Binder design review: a MobA-like NTP transferase domain

The target is a MobA-like NTP transferase domain-containing protein from Comamonadaceae.

Target sequence: MILLPTVIVLAAGKGERFIASGAHEDKLNADLCGRRVRDHVLAAVHASGLPFHTVEREHIQHLANPGMADSIACGIQATLSAKGWLILPADLPLIQPQTLHKVAEALAAHSIVVPYYRGKKGHPVGFQASFKDALVQLRGDEGARSVVAAHTYLALEVEDQGVVCDVDTLELLEEARAHMQNPHFQLGRTR

Starting minibinder sequence: EIHYSFGYLVRKVLSKEDFLKFIKGAYDVAFEEGVEGLFKLFFKILGDKEKAKKFIKDNREDFKKYFKNVLGATDEEADKELDKLTQ

A model of the two together, with the target as the first chain:
Amino acid sequence: MILLPTVIVLAAGKGERFIASGAHEDKLNADLCGRRVRDHVLAAVHASGLPFHTVEREHIQHLANPGMADSIACGIQATLSAKGWLILPADLPLIQPQTLHKVAEALAAHSIVVPYYRGKKGHPVGFQASFKDALVQLRGDEGARSVVAAHTYLALEVEDQGVVCDVDTLELLEEARAHMQNPHFQLGRTR
Amino acid sequence: EIHYSFGYLVRKVLSKEDFLKFIKGAYDVAFEEGVEGLFKLFFKILGDKEKAKKFIKDNREDFKKYFKNVLGATDEEADKELDKLTQ
Repeated sequence: MILLPTVIVLAAGKGERFIASGAHEDKLNADLCGRRVRDHVLAAVHASGLPFHTVEREHIQHLANPGMADSIACGIQATLSAKGWLILPADLPLIQPQTLHKVAEALAAHSIVVPYYRGKKGHPVGFQASFKDALVQLRGDEGARSVVAAHTYLALEVEDQGVVCDVDTLELLEEARAHMQNPHFQLGRTR
Repeated sequence: EIHYSFGYLVRKVLSKEDFLKFIKGAYDVAFEEGVEGLFKLFFKILGDKEKAKKFIKDNREDFKKYFKNVLGATDEEADKELDKLTQ
């Protein structure tokens, strides 16, 4: 029996780089081809066949200076019964549901799975359930990097550019828009 | 709380081959047609309308949780839509 991991969608970030690039609105709510950036990611999650939990700003706003690791820990705490986790930032609007499925499948044989696109490390990172204690204790700005660095993981090569295309600035958002309108458009991060 | 995606709900009645077909089609359908499109795709891939209706009836509480927790429906709205889907 295949045990399905839970996708933790990280949607609590302030988008400081996005605002600094000239934006007047939150990056996850920014329009991208008629939908919010976060809605593209949620559509991929819905199609993936995986259960999920979304970490919103209000879930961590009580903490002093919360970072990505705090959001991850919050999501793990809310899903302690999960059979493993995929950690997915909500600012990756090009992510494909097939990629989520592939990472989940690889977790059957590998304790940590990290997707790569042409040598570049991407998202979502998958963790078997045995990492619950390590993940729930994460704090600060570095995400799950310390856990990944301390363990052997599978570097899963994928053909989905979306794994490395977070939209942190207006320029990156416009590149994502151009790619959606013409899939042959090469994203700057993949050059 | 762990939320059910649409794909998670229907996975239980689809063969592995049919579920992979669902994944390939569902991304675009979710954008263009929303949840109504996802149900249409599910019925199409399963290929047996009465079996799909029975599956929804047999798993009504899970589908109701999906409507309420993921789509923001009230109890009454969820029941109305589920009644329509299974008549």

All structures and binding effects here are model predictions, and experiments might show something different.

The first variant has glutamine in place of the binder's Ile23, and predicted binding is essentially unchanged. Isoleucine, in the second helix, rests against the target's Pro97, Gln98 and His101. Glutamine gives up His101 but hydrogen bonds to the backbone of Ala47 and Ser48, apparently an even trade. The starting design remains the running best.

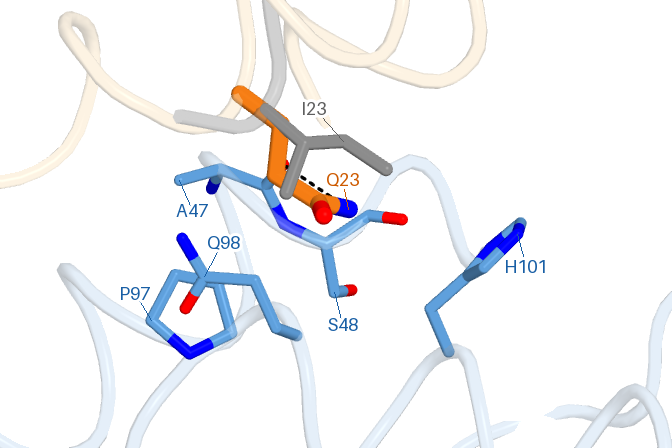
Glutamine in place of Ile23 near target Ala47, Ser48, Pro97, Gln98 and His101, with the old side chain gray, the new one orange and target residues blue. Throughout, dashed lines are the polar contacts of just the one model drawn; a bond that most other predictions lack is treated as absent in the text.

Serine in place of the binder's Arg11, together with glycine in place of Phe31, is strongly disfavored by the calculation. Arg11 lies against target Leu4, and Phe31 against Arg35 and His40. With both long side chains gone, the model cannot place the binder reliably. Either loss could be responsible, and neither mutation is kept.

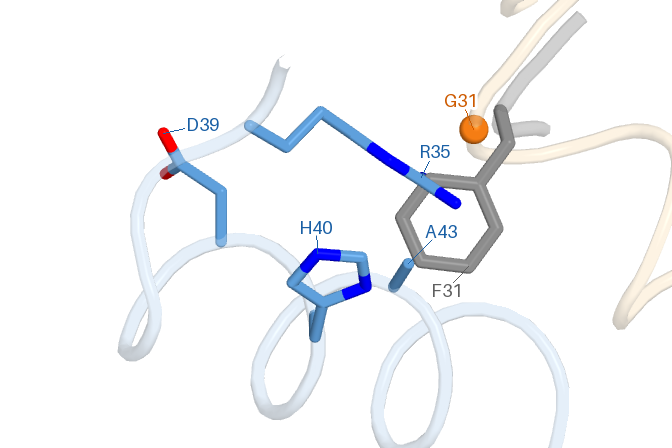
Glycine in place of Phe31, with target Arg35, Asp39, His40 and Ala43.

Glycine in place of the binder's Tyr8 and histidine in place of Val70 give a large predicted loss, and both are dropped. No dependable complex emerges. The pair removes a ring from target Leu4 and Pro51 and puts a more polar group beside Phe52, so lost hydrophobic contact is a plausible cause.

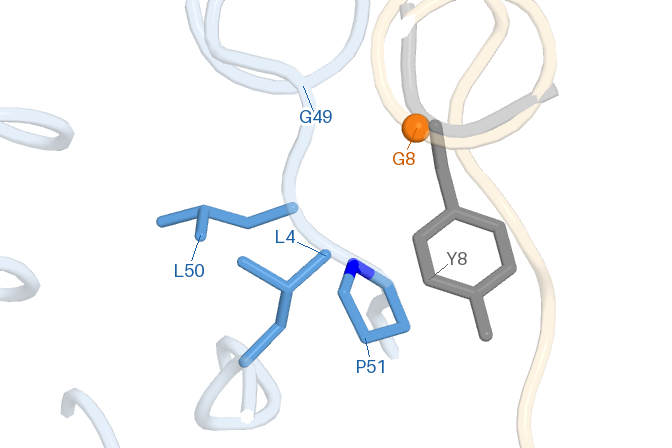
Glycine in place of Tyr8, with target Leu4, Gly49, Leu50 and Pro51.

With lysine in place of the binder's His3 and leucine in place of Ala30, the modelled interface improves. Lysine preserves both the backbone hydrogen bond and the packing with target Phe52. Leucine reaches Ala43 and His46 on a target helix, where alanine only grazed Ala43. The added nonpolar surface may help, although the mutations are not separated. Both enter the running best.

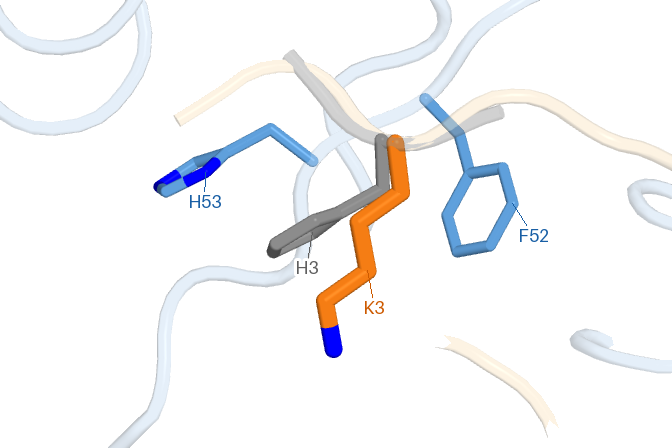
Lysine in place of His3, with target Phe52 and His53.

Histidine in place of the binder's Lys3, with methionine in place of Phe31, makes no appreciable difference to the prediction, and neither is adopted. Position 3 pairs with target Phe52 through its backbone, which either residue can supply. Methionine reproduces the phenylalanine's contacts with target Arg35, His40 and Ala43, suggesting that a ring is optional there.

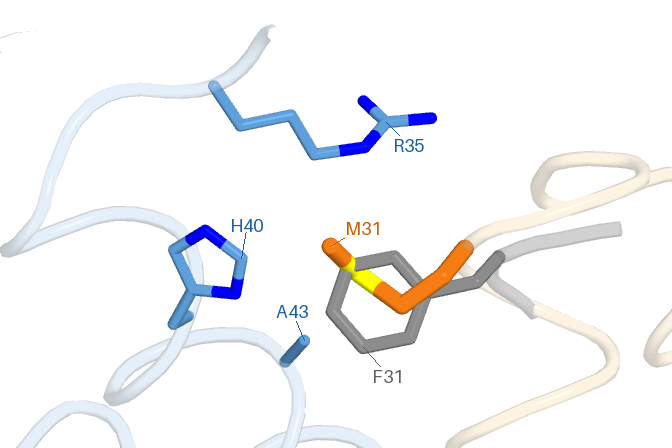
Methionine in place of Phe31, with target Arg35, His40 and Ala43.

The variant with alanine in place of the binder's Leu20 and glutamate in place of Ile23 is expected to be a weaker binder. Alanine no longer reaches target His101, and glutamate only brushes the patch around Ser48, Gln98 and His101 that isoleucine covered. Lost packing and the cost of partly burying a charge could both contribute. The running best stands.

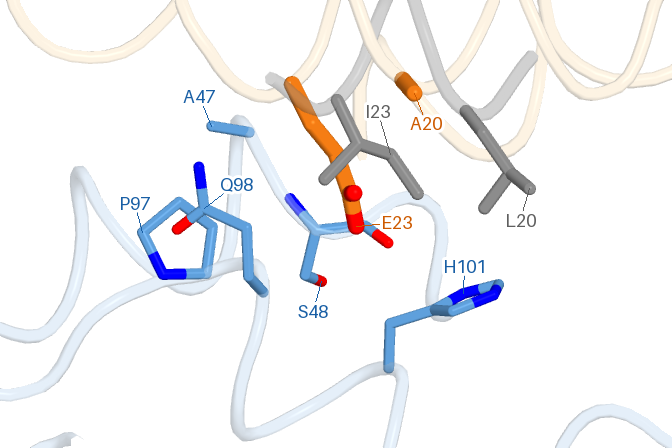
Alanine in place of Leu20 and glutamate in place of Ile23, with target Ala47, Ser48, Pro97, Gln98 and His101.

Leucine in place of the binder's Tyr27, combined with alanine in place of Leu30, leaves the modelled interface about as good as before and is not retained. Leucine covers the same target Ala43, Ala44 and Pro97 as tyrosine, while position 30 loses its hold on Ala43 and His46. Either Leu30 is dispensable or the mutation at position 27 compensates.

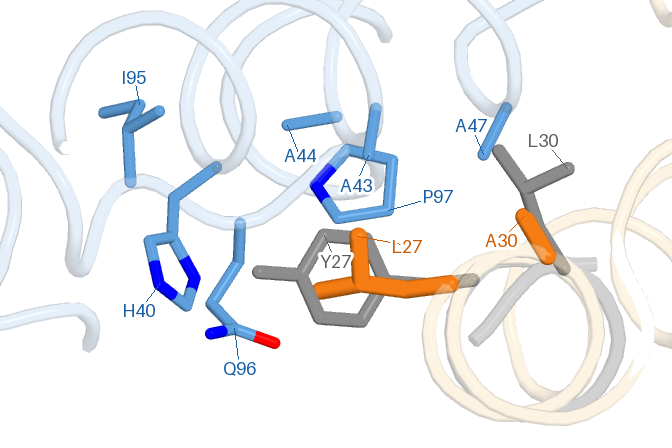
Leucine in place of Tyr27 and alanine in place of Leu30, with target His40, Ala43, Ala44, Ala47 and Pro97.

Asparagine in place of the binder's Glu1 and methionine in place of Tyr27 bring a large predicted gain. Asn1 keeps the backbone hydrogen bond to target His53 and restores one to Ala78 that the starting design had. Methionine meets the same Ala43, Ala44 and Pro97, and its flexible chain may fit this nonpolar patch better than a ring. The credit cannot be divided, and both join the running best.

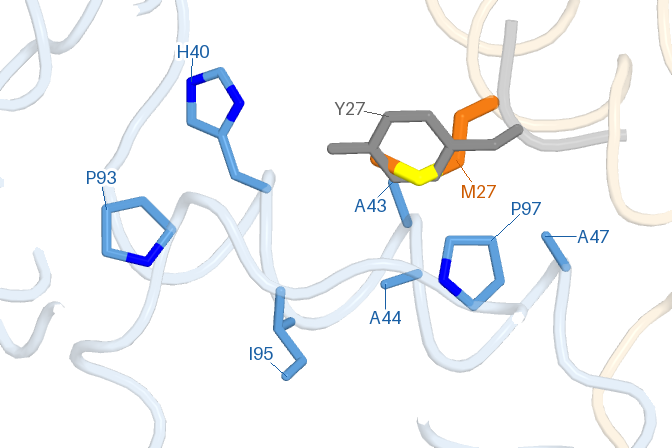
Methionine in place of Tyr27, with target His40, Ala43, Ala44, Ala47 and Pro97.

Glutamate in place of the binder's Lys44 is neutral in the calculation. Neither residue at this third-helix position has lasting contact with the target, which probably explains why reversing the charge matters so little. Lysine stays.

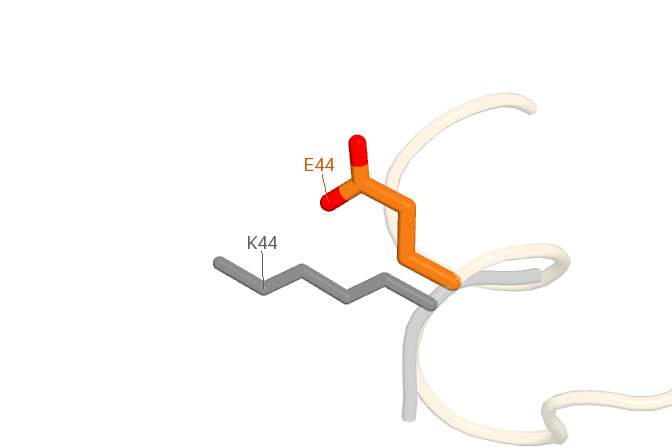
Glutamate in place of Lys44, with no target residue close enough to draw.

With isoleucine in place of the binder's Thr86, predicted binding again holds level. The position is in the last helix, off the interface, so the extra hydrophobic surface finds no partner on the target. The mutation is set aside.

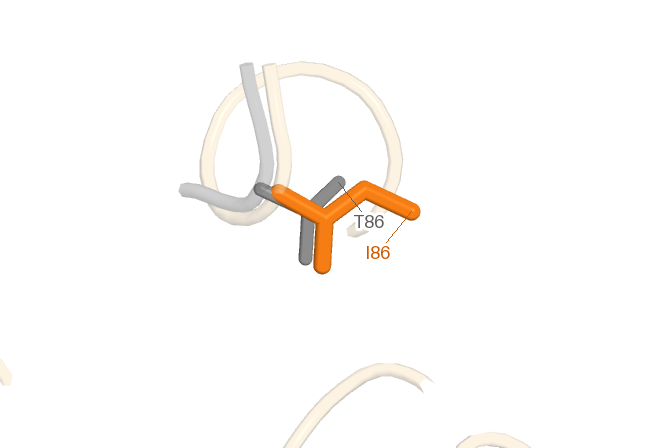
Isoleucine in place of Thr86, with no target residue within drawing range.

Arginine in place of the binder's Ile2 and glutamate in place of Lys3 make the design much less likely to bind, by the model. Isoleucine nestles among target Thr6, Pro51, Thr79 and Ala82, whereas arginine retains only Pro51. Glu3 keeps the contacts with Phe52. This points to a poor fit for a long, charged residue at position 2, though the new charge at position 3 may also cost something. Neither is kept.

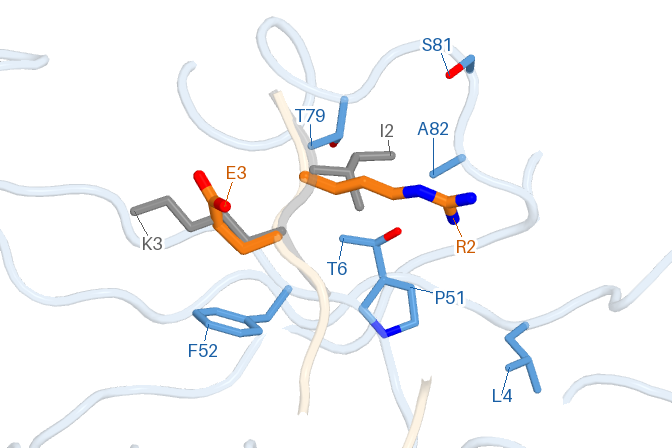
Arginine in place of Ile2 and glutamate in place of Lys3, with target Thr6, Pro51, Phe52, Thr79 and Ala82.

When glutamate alone is put in place of the binder's Tyr8, the modelled interface deteriorates. It still touches target Leu4, Gly49 and Pro51 but loses Leu50. A carboxylate is probably a poor substitute for an aromatic ring on this largely nonpolar loop surface, and tyrosine stays.

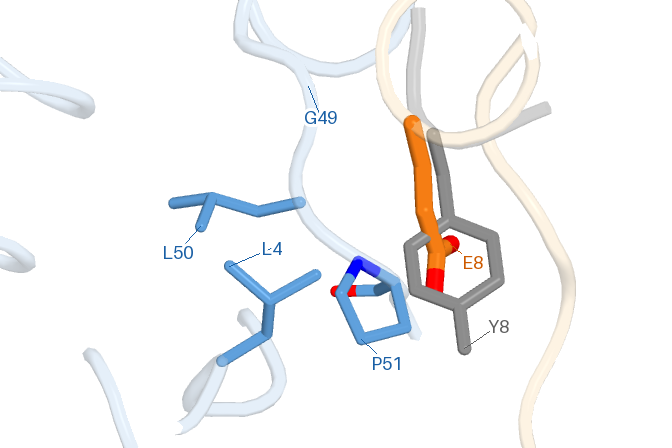
Glutamate in place of Tyr8, with target Leu4, Gly49, Leu50 and Pro51.

Serine in place of the binder's Arg11, now by itself, is a predicted loss and is discarded. Arginine lies along target Leu4 and Gly49 and hydrogen bonds to the Gly49 backbone, and serine is too short to do either. The backbone bond from binder Gly7 to target His46 also disappears, as does the contact of binder Tyr8 with Pro51, so arginine may help seat the whole first helix.

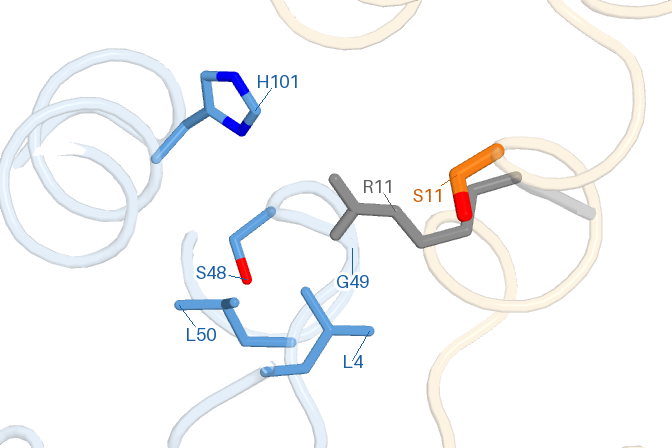
Serine in place of Arg11, with target Leu4, Ser48, Gly49 and Leu50.

The calculation strongly disfavors threonine in place of the binder's Phe6 together with tyrosine in place of Phe31, and the running best is unchanged. The binder's position becomes uncertain. Phe6 only skims target His46, so any important role may lie in supporting the binder's own fold. Alternatively, the tyrosine hydroxyl may fit badly near target Arg35, His40 and Ala43.

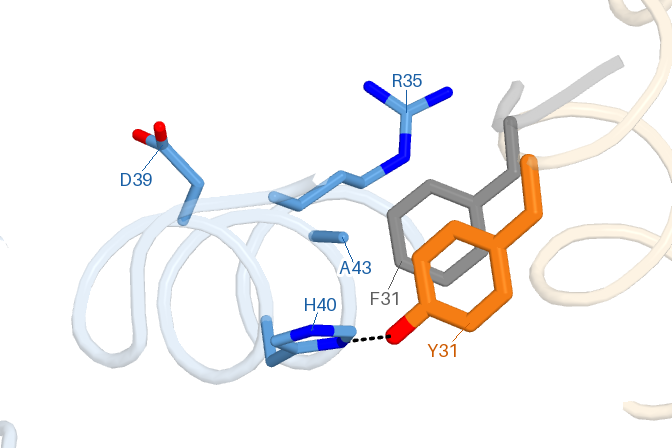
Tyrosine in place of Phe31, with target Arg35, Asp39, His40 and Ala43.

A variant with tryptophan in place of the binder's Ile2 and methionine in place of Ala26 is expected to be a far weaker binder. The model finds no convincing arrangement for it. Both mutations add bulk at existing contacts, position 2 among target Thr6, Pro51, Thr79 and Ala82, and position 26 against Ala47. Crowding at either site is plausible, and both are dropped.

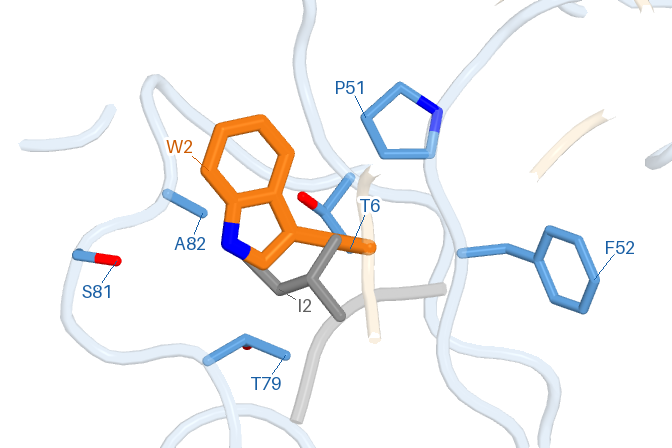
Tryptophan in place of Ile2, with target Thr6, Pro51, Thr79 and Ala82.

Asparagine in place of the binder's Gly25 is favored by the calculation and becomes part of the running best. Neither residue holds a contact with the target, so the interface does not explain the gain. Replacing a flexible glycine might steady the second helix, which carries many of the contacting side chains.

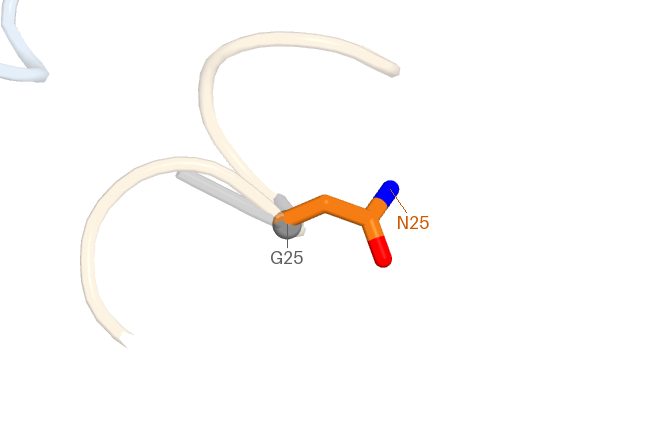
Asparagine in place of Gly25, with no target residue near enough to show.

Glutamate in place of the binder's Lys40 yields neither a predicted gain nor a loss, and is not carried forward. Like position 44 in the same helix, this site stays clear of the target with either charge.

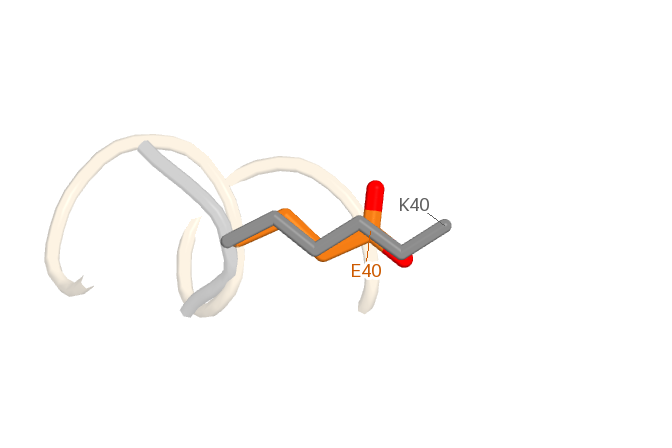
Glutamate in place of Lys40, with no target residue close enough to appear.

With asparagine in place of the binder's Phe6 and leucine in place of Met27, the model finds binding far less likely, and neither is kept. It gives no trustworthy complex from which to read new contacts. Leucine was tolerated against target Ala43, Ala44 and Pro97 in an earlier background, whereas both variants with a small polar residue at position 6 fare badly. Suspicion therefore falls on losing Phe6, although that mutation is never tested alone.

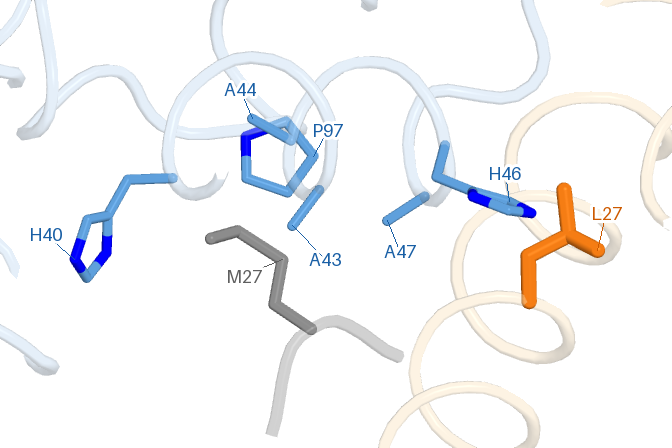
Leucine in place of Met27, overlaid on the earlier design's pose, with target His40, Ala43, Ala44, His46, Ala47 and Pro97.

The best design overall is the Asn25 variant, which also carries Asn1, Lys3, Met27 and Leu30. It is expected to be a much stronger binder than the starting design, and its interface is modelled with confidence.

Final sequence: NIKYSFGYLVRKVLSKEDFLKFIKNAMDVLFEEGVEGLFKLFFKILGDKEKAKKFIKDNREDFKKYFKNVLGATDEEADKELDKLTQ

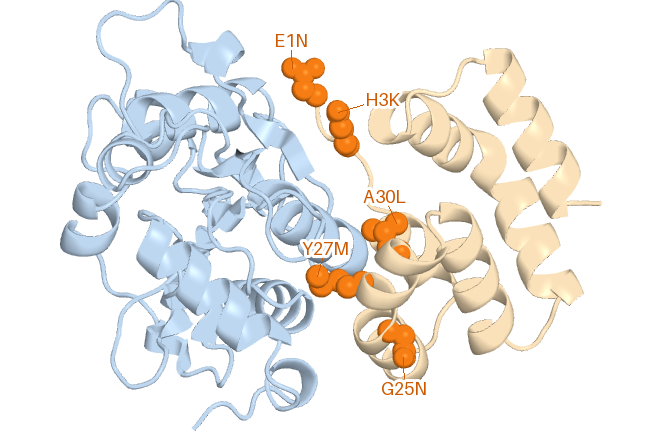
The final complex, with the target pale blue, the binder pale orange and side chains that differ from the start as orange spheres.

The predictions favor a binder whose first residues make backbone hydrogen bonds to the target strand at Phe52 and His53, with a medium-sized hydrophobic residue such as Ile2 among target Thr6, Pro51, Thr79 and Ala82. In the first helix, they favor aromatic Tyr8 over target Leu4 and Pro51, and a long donor, Arg11, reaching the Gly49 backbone. Binder Phe6 is probably worth preserving despite its scant contact.

Along the second helix, the favored face is mostly nonpolar: Phe19, Leu20 and Ile23 around target His101, small Ala26 against Ala47, Met27 over Ala43, Ala44 and Pro97, Leu30 by His46, and phenylalanine or methionine at position 31 beside Arg35. Neutral glutamine is tolerated at position 23, and asparagine is preferred to glycine at position 25. The final model also shows a salt bridge from binder Lys16 to target Glu105, a hydrogen bond from binder Tyr66 to His46, and binder Val70 against Phe52, though none is tested in isolation.

The calculation argues against shortening Arg11 or putting an acid at position 8. Paired mutations also caution against charge at positions 2 and 23, extra bulk at 2 and 26, small polar residues at 6, and glycine or tyrosine at 31. The mutations tried at positions 40, 44 and 86, away from the target, offer no predicted benefit.